# Side-chain requirements of a nanobody directed at a YcfA-like protein

The target is a bacterial YcfA-like protein: MWYYNFVTKRQKRLEKVRNNPKNVRFEELDQLLLEFGFKRRQPRSGSSHFIYIRGQLRLTIPMNRPHLREVYVKSVVKLLDEIENE

The starting binder is a nanobody, numbered sequentially along its chain: QVQLVESGGGLAKPGGSLRLSCVATGTVYGIHLAGWYRQAPGKDRELVAEINSGGSTNYADSVKGRFTISRDDAKNAVYLQMSDLKSEDTAVYYCNIEVRVGPFSAGVYRSYWGQGTRVTVSS

A model of the two together, with the target as the first chain:
Amino acid sequence: MWYYNFVTKRQKRLEKVRNNPKNVRFEELDQLLLEFGFKRRQPRSGSSHFIYIRGQLRLTIPMNRPHLREVYVKSVVKLLDEIENE
Amino acid sequence: QVQLVESGGGLAKPGGSLRLSCVATGTVYGIHLAGWYRQAPGKDRELVAEINSGGSTNYADSVKGRFTISRDDAKNAVYLQMSDLKSEDTAVYYCNIEVRVGPFSAGVYRSYWGQGTRVTVSS
Repeated sequence: MWYYNFVTKRQKRLEKVRNNPKNVRFEELDQLLLEFGFKRRQPRSGSSHFIYIRGQLRLTIPMNRPHLREVYVKSVVKLLDEIENE
Repeated sequence: QVQLVESGGGLAKPGGSLRLSCVATGTVYGIHLAGWYRQAPGKDRELVAEINSGGSTNYADSVKGRFTISRDDAKNAVYLQMSDLKSEDTAVYYCNIEVRVGPFSAGVYRSYWGQGTRVTVSS
């Protein structure tokens, strides 16, 4: 019981992103990554990429407005699914 | 799983040369950023040299002109040619390689570290 309640909110966010990867805002993916324990690092001035670190994992995600590019969203979802299955 | 195999460390005299090698084995879907770090006793680990997938390099000021990093993507290998060695180069050298997590993953890498190879430069 407790296990299912604990992960439900994060899992629902992940499913929302998985189901509609073309319409994911930076803020949505950022929140999800922080919930999975990633730490965001700002790149040096002039870069449009954001870097996320979790243990051995490094994500390099180009900023795009209004929505992130689908290919990066899908790659992140696949990674997060693998983390949940561990 | 990827495993790094480091070699080429050891004892050298001042002015001498060593060549460090780091080979990624296992399922390697492409190397993104690769580099060498070093840690002397009582000091923080520091970047020595790095090379990106496009071949652009970056060096610590203390080794510029003496060390050369290179990569061979066909062998999944990264090398550090160390020349004109000085006693202050004495340290444990660590290879660090970022590997794409899957064959089609974009922007997602896993960082691997070697176990370290000792370099001692003494008269």

All structures and effects described here come from computational prediction rather than measurement, and real binding may differ.

1. The first variant, Y109D, alters the binder's CDR3 loop, where Tyr109 shares a backbone hydrogen bond with the target's Arg58. Predicted affinity falls sharply, and the starting design remains the baseline. The model finds no reliable binding geometry. Although the original bond uses only main-chain atoms, the side chain appears to matter, perhaps by supporting the loop in a way that a small, charged aspartate cannot.

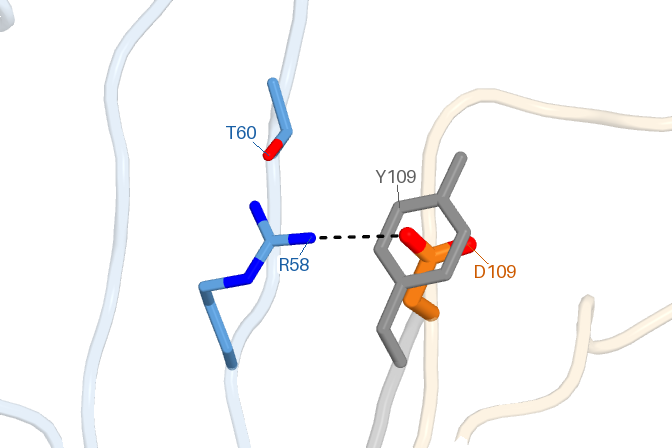
Y109D beside target Arg58 and Thr60, with the old side chain in gray, the new one in orange and target residues in blue. In every panel, a dashed line is a polar contact in that particular model; some don't hold up in repeat predictions, and the text doesn't count them.

2. E98D/R110I changes two CDR3 residues: Glu98, which forms a salt bridge with target Arg58, and Arg110, which rests against target Gln56 and Leu57. The pair leaves the binder's predicted hold much looser than the baseline's. The complex is too uncertain to interpret, and this variant alone cannot separate the shortened acid from the lost arginine.

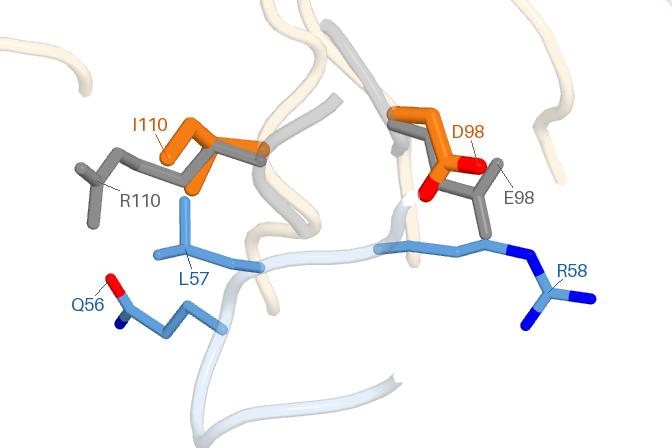
E98D/R110I laid onto the baseline's pose, near target Gln56, Leu57 and Arg58.

3. V108H replaces a CDR3 valine nestled against target Leu59, Ser75 and Leu79, where a strand meets a helix. The computed consequence is greatly weakened binding, with no dependable placement of the binder. A larger, polar imidazole probably fits poorly into this mostly hydrophobic site.

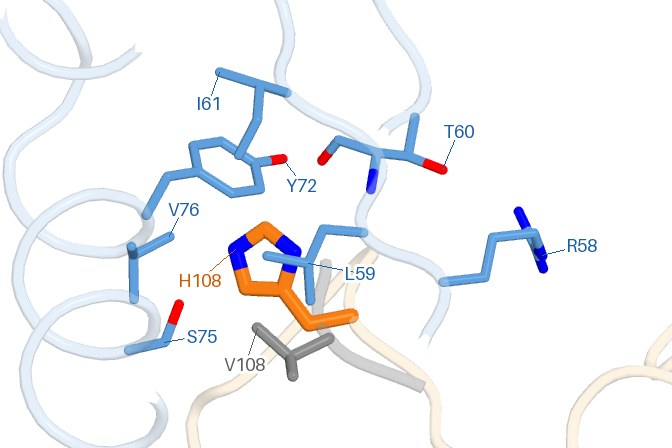
V108H among target Arg58, Leu59, Thr60, Ile61, Tyr72, Ser75 and Val76.

4. G107I adds a side chain to the binder's Gly107, whose backbone hydrogen-bonds to that of target Thr60. The variant shows far poorer predicted binding, and the model cannot settle on a complex. Glycine may be needed because the chains approach closely here, or because the loop takes a conformation that other residues resist.

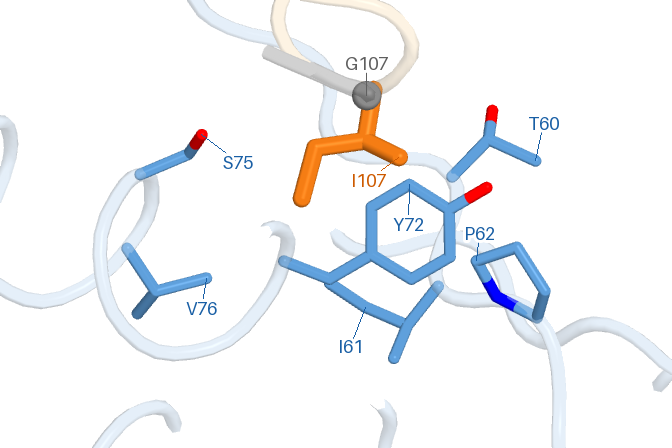
G107I with target Thr60, Ile61, Pro62, Tyr72, Ser75 and Val76.

5. S111I changes the CDR3 serine that lies against target Gln56 and pairs with its backbone. With this mutation, predicted affinity rises, and the variant becomes the baseline. Ile111 keeps the pairing, adds backbone hydrogen bonding to Gln56 and extends its packing to Arg58, while the binder's Val108 now also reaches target Val76. Isoleucine favors extended strands and can cover the aliphatic parts of glutamine and arginine, either of which could explain the gain.

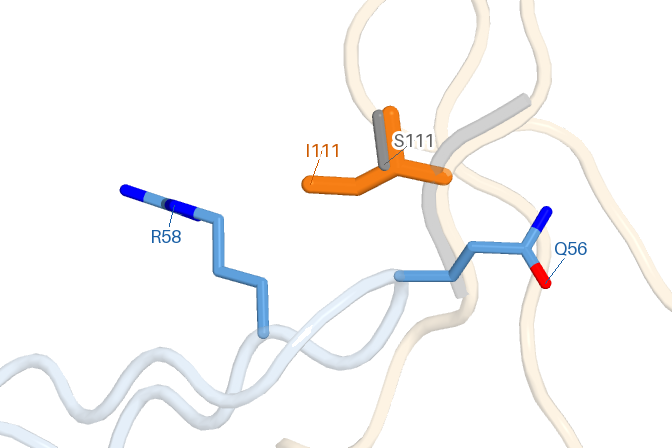
S111I next to target Gln56 and Arg58.

6. G107V/I111T alters the binder's Gly107, paired with target Thr60, together with Ile111, which lies on target Gln56 and Arg58. The modelled hold becomes much looser, and no trustworthy arrangement emerges. The result resembles G107I, so a branched side chain at 107 is a plausible cause, although threonine at 111 may contribute.

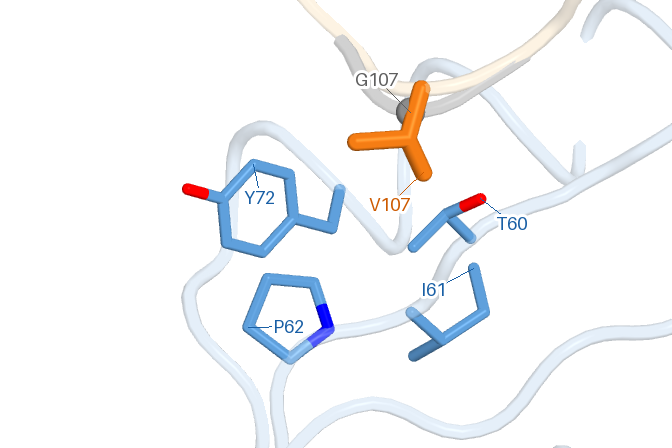
G107V, from the G107V/I111T variant, near target Thr60, Ile61, Pro62 and Tyr72.

7. R110L replaces the binder's Arg110, which in the current baseline packs only against target Gln56. The predicted consequence is severely weakened binding. Leu110 still meets Gln56 and also touches Leu57, so the contacts do not explain the loss. Arginine's charge or length may matter in a way that packing does not reveal.

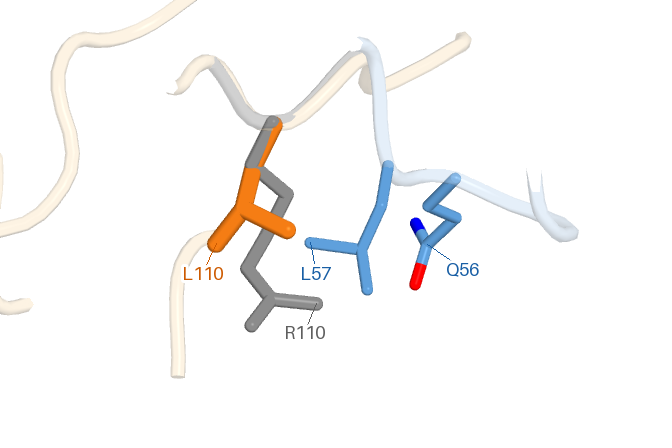
R110L beside target Gln56 and Leu57.

8. Y109F removes the hydroxyl from the binder's Tyr109, the backbone partner of target Arg58. The variant shows essentially unchanged predicted binding, and the baseline keeps its tyrosine. Phe109 makes the same main-chain bond. Set against Y109D, this suggests that the ring is the useful part of the residue and the hydroxyl is dispensable.

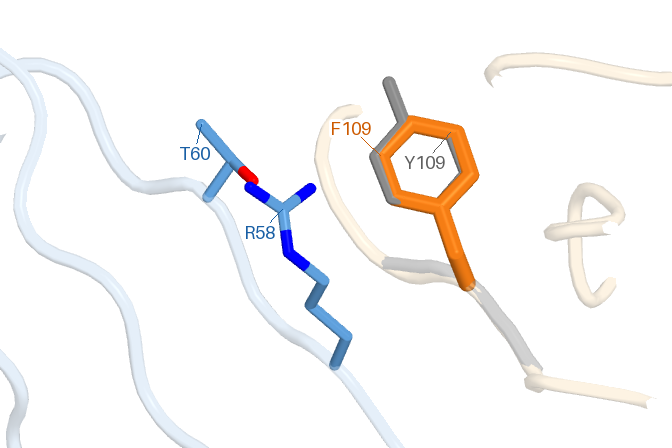
Y109F with target Arg58 and Thr60.

9. F104W enlarges a CDR3 phenylalanine that only grazes target Ser75. Predicted affinity holds roughly steady, and the mutation is not carried forward. Trp104 likewise just brushes Ser75, and the binder's Val108 loses touch with target Val76. Position 104 seems peripheral enough to accept either ring.

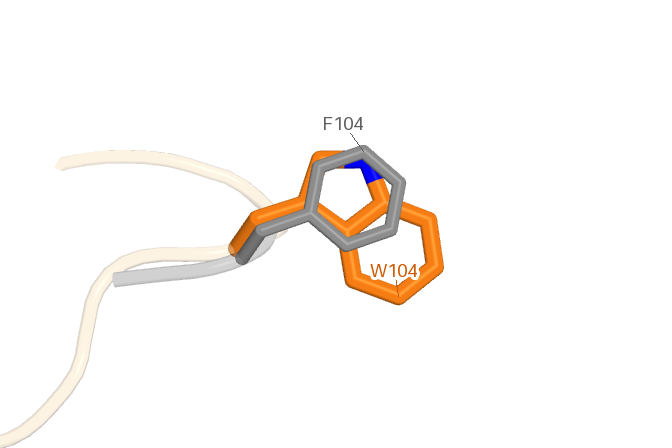
F104W, with no target residue close enough to be drawn.

10. Y109I puts a branched aliphatic residue in place of the binder's Tyr109, again at the backbone bond to target Arg58. It leaves the predicted hold far looser than the baseline's, without a credible docking geometry. Since phenylalanine is tolerated, hydrophobicity alone appears insufficient, and the flat shape of the ring probably counts.

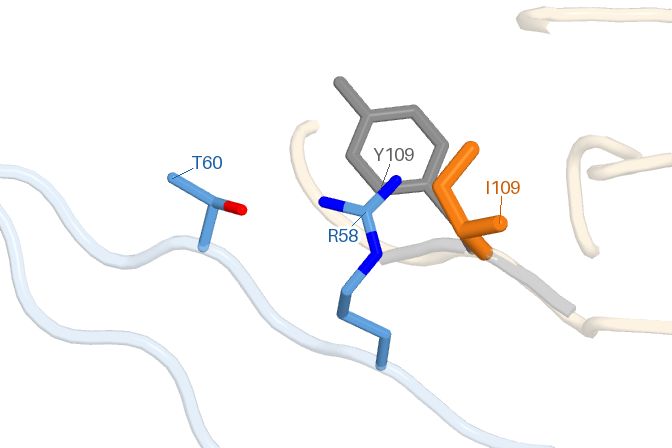
Y109I near target Arg58 and Thr60.

11. H32Y/Y109W changes CDR1 His32, which has no persistent target contact, along with Tyr109, the binder's backbone link to target Arg58. The computed consequence is greatly weakened binding. Trp109 nevertheless keeps the bond and packs against Arg58, which Tyr32 also grazes, while the binder's Val108 loses target Val76. The larger rings may shift the loop, but neither mutation can be blamed individually.

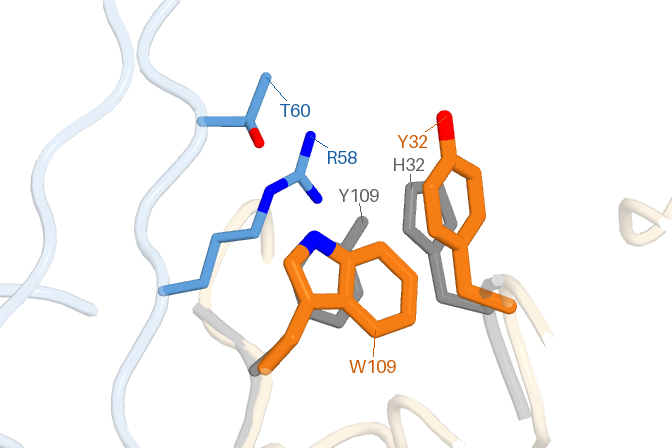
H32Y/Y109W with target Arg58 and Thr60.

12. E98D, this time alone, shortens the binder's Glu98, which both packs against target Arg58 and forms a salt bridge with it. The variant shows better predicted binding and becomes the baseline, now carrying S111I/E98D. Asp98 retains the salt bridge, so no new contact accounts for the gain, though a less flexible acid may cost less to fix in place. In hindsight, R110I is the likelier culprit in variant 2, although that baseline still had Ser111.

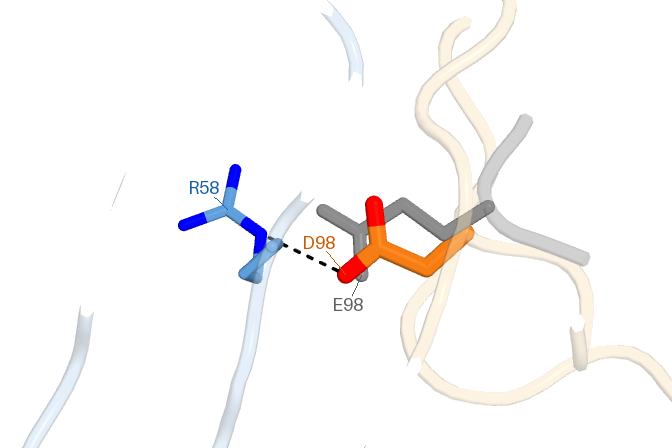
E98D beside target Arg58.

13. F104W/I111Q alters the binder's Phe104, at the fringe of target Ser75, and Ile111, which covers target Gln56 and Arg58. Predicted affinity falls. Yet Trp104 now packs on Ser75, Lys78 and Leu79 and makes a backbone hydrogen bond to Ser75. Gln111 keeps the main-chain pairing with Gln56 but no longer packs on it, and both touches and hydrogen-bonds to Arg58. Because F104W was neutral on an earlier baseline, the loss of isoleucine is the more probable cause.

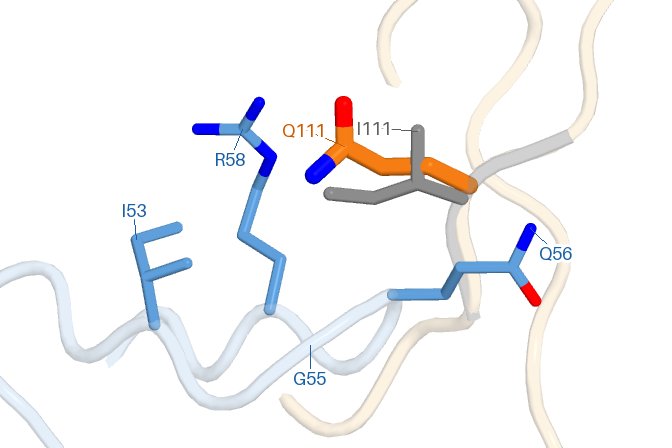
I111Q, from the F104W/I111Q variant, among target Ile53, Gly55, Gln56 and Arg58.

14. D98N/R110P replaces the binder's Asp98, the salt-bridge partner of target Arg58, and Arg110, which leans on target Gln56. The expected hold is much looser, and the binder cannot be placed with confidence. Asparagine lacks the charge for a salt bridge, while proline lacks an amide hydrogen and tends to disrupt strands. Either change could be enough.

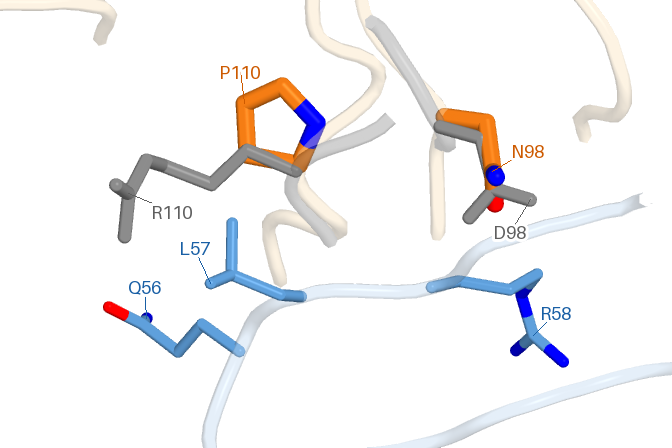
D98N/R110P laid onto the baseline's pose, near target Gln56, Leu57 and Arg58.

15. S53P/A106F changes CDR2 Ser53, which makes no lasting target contact, and CDR3 Ala106, which packs on target Val71 and Tyr72 and makes a backbone hydrogen bond to Ser75. The predicted consequence is strengthened binding, and both mutations enter the baseline. Phe106 keeps the same partners, while Pro53 still has none. A phenyl ring may cover this helical surface more fully than a methyl group, and proline may stiffen CDR2, but their contributions are not separated.

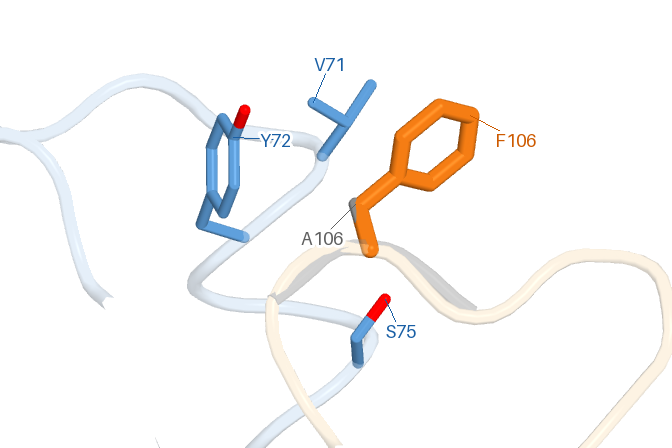
A106F, from the S53P/A106F variant, with target Val71, Tyr72 and Ser75.

16. G107W/I111T places tryptophan at the binder's Gly107, opposite target Thr60, and threonine at Ile111, opposite target Gln56 and Arg58. The variant shows far poorer predicted binding and yields no reliable complex. Threonine again confounds the reading, but every replacement of Gly107 tried has had this result, consistent with little room for a side chain.

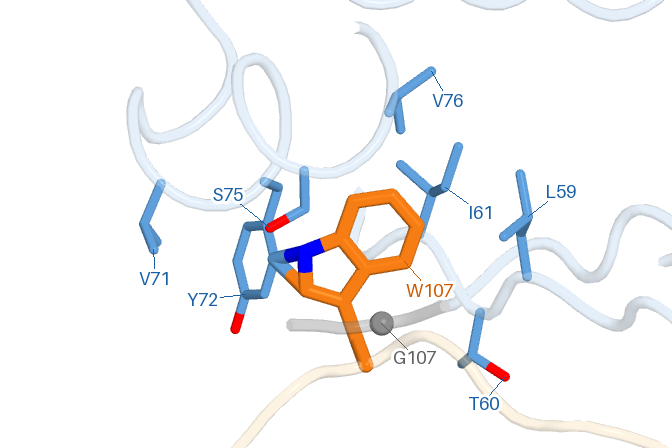
G107W, from the G107W/I111T variant, among target Leu59, Thr60, Ile61, Val71, Tyr72, Ser75 and Val76.

17. F106W enlarges the binder's Phe106, which sits on target Val71 and Tyr72 and bonds through its backbone to Ser75. Predicted affinity stays about level, so phenylalanine is retained. Trp106 reproduces these contacts. The site seems open enough to accommodate a larger ring without rewarding the extra surface.

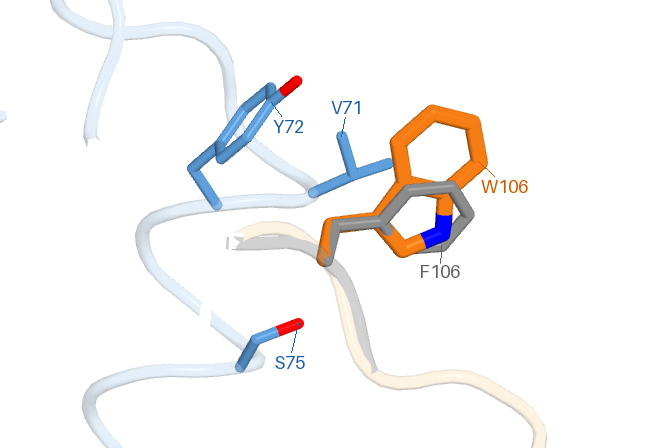
F106W beside target Val71, Tyr72 and Ser75.

18. Y109F returns on the current baseline, where the binder's Tyr109 still pairs with the backbone of target Arg58. It leaves the modelled hold much as it was and is not adopted. The main-chain bond persists, supporting the inference that the hydroxyl contributes little in either background.

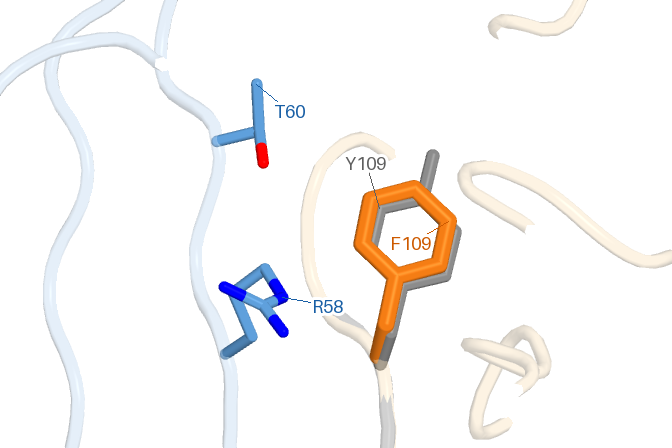
Y109F on the later baseline, with target Arg58 and Thr60.

19. V108I adds a methylene group to the binder's Val108, which is surrounded by target Leu59, Ser75, Val76 and Leu79. The computed consequence is weakened binding, though less severely than with histidine. Ile108 keeps Leu59, Ser75 and Leu79 but loses Val76. The site appears closely matched to valine, so that even a modest enlargement may unseat the residue.

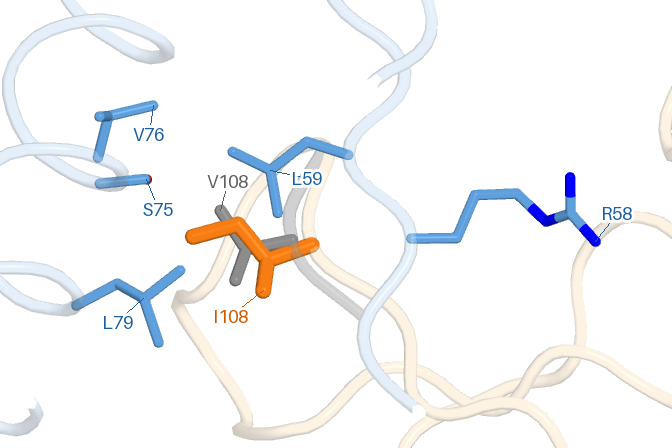
V108I among target Arg58, Leu59, Ser75, Val76 and Leu79.

The best design overall is variant 15, which carries S53P/E98D/A106F/S111I: QVQLVESGGGLAKPGGSLRLSCVATGTVYGIHLAGWYRQAPGKDRELVAEINPGGSTNYADSVKGRFTISRDDAKNAVYLQMSDLKSEDTAVYYCNIDVRVGPFSFGVYRIYWGQGTRVTVSS

It is predicted to bind far better than the starting design, and its interface is modelled with confidence. Besides the CDR3 contacts, that interface includes a salt bridge from the binder's CDR2 Glu50 to target Arg44, which no variant tests.

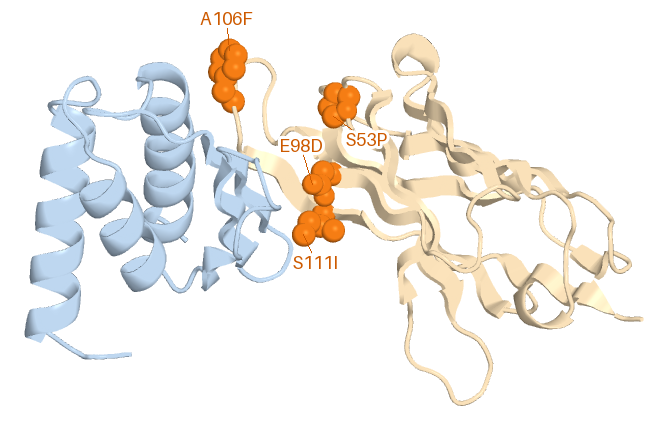
The final complex, with the target in pale blue, the binder in pale orange and the side chains that differ from the start as orange spheres.

For this target, the predictions favor a CDR3 that runs along the strand from Gln56 to Thr60, pairing with its backbone through binder positions 107, 109 and 111 while reaching the adjacent helix through 106 and 108. The preferred residues are glycine at 107 and valine at 108, the latter filling the hydrophobic site around target Leu59, Val76 and Leu79. Position 109 favors tyrosine or phenylalanine, and 110 favors arginine, for reasons the contacts leave unclear. Target Arg58 is best met by an acid at binder position 98, with aspartate ahead of glutamate, and by isoleucine at 111. At 106, phenylalanine and tryptophan serve about equally against target Val71 and Tyr72, although the gain over alanine is seen only together with Pro53 in the binder.

The predictions argue against bulk at 107, larger or polar residues at 108, non-aromatic residues at 109 and hydrophobic replacements for Arg110. Tryptophan at 109, asparagine at 98 and threonine or glutamine at 111 also warrant caution, though each appears only alongside another mutation. Added contacts are an unreliable guide here, since several variants gain them and still lose predicted affinity.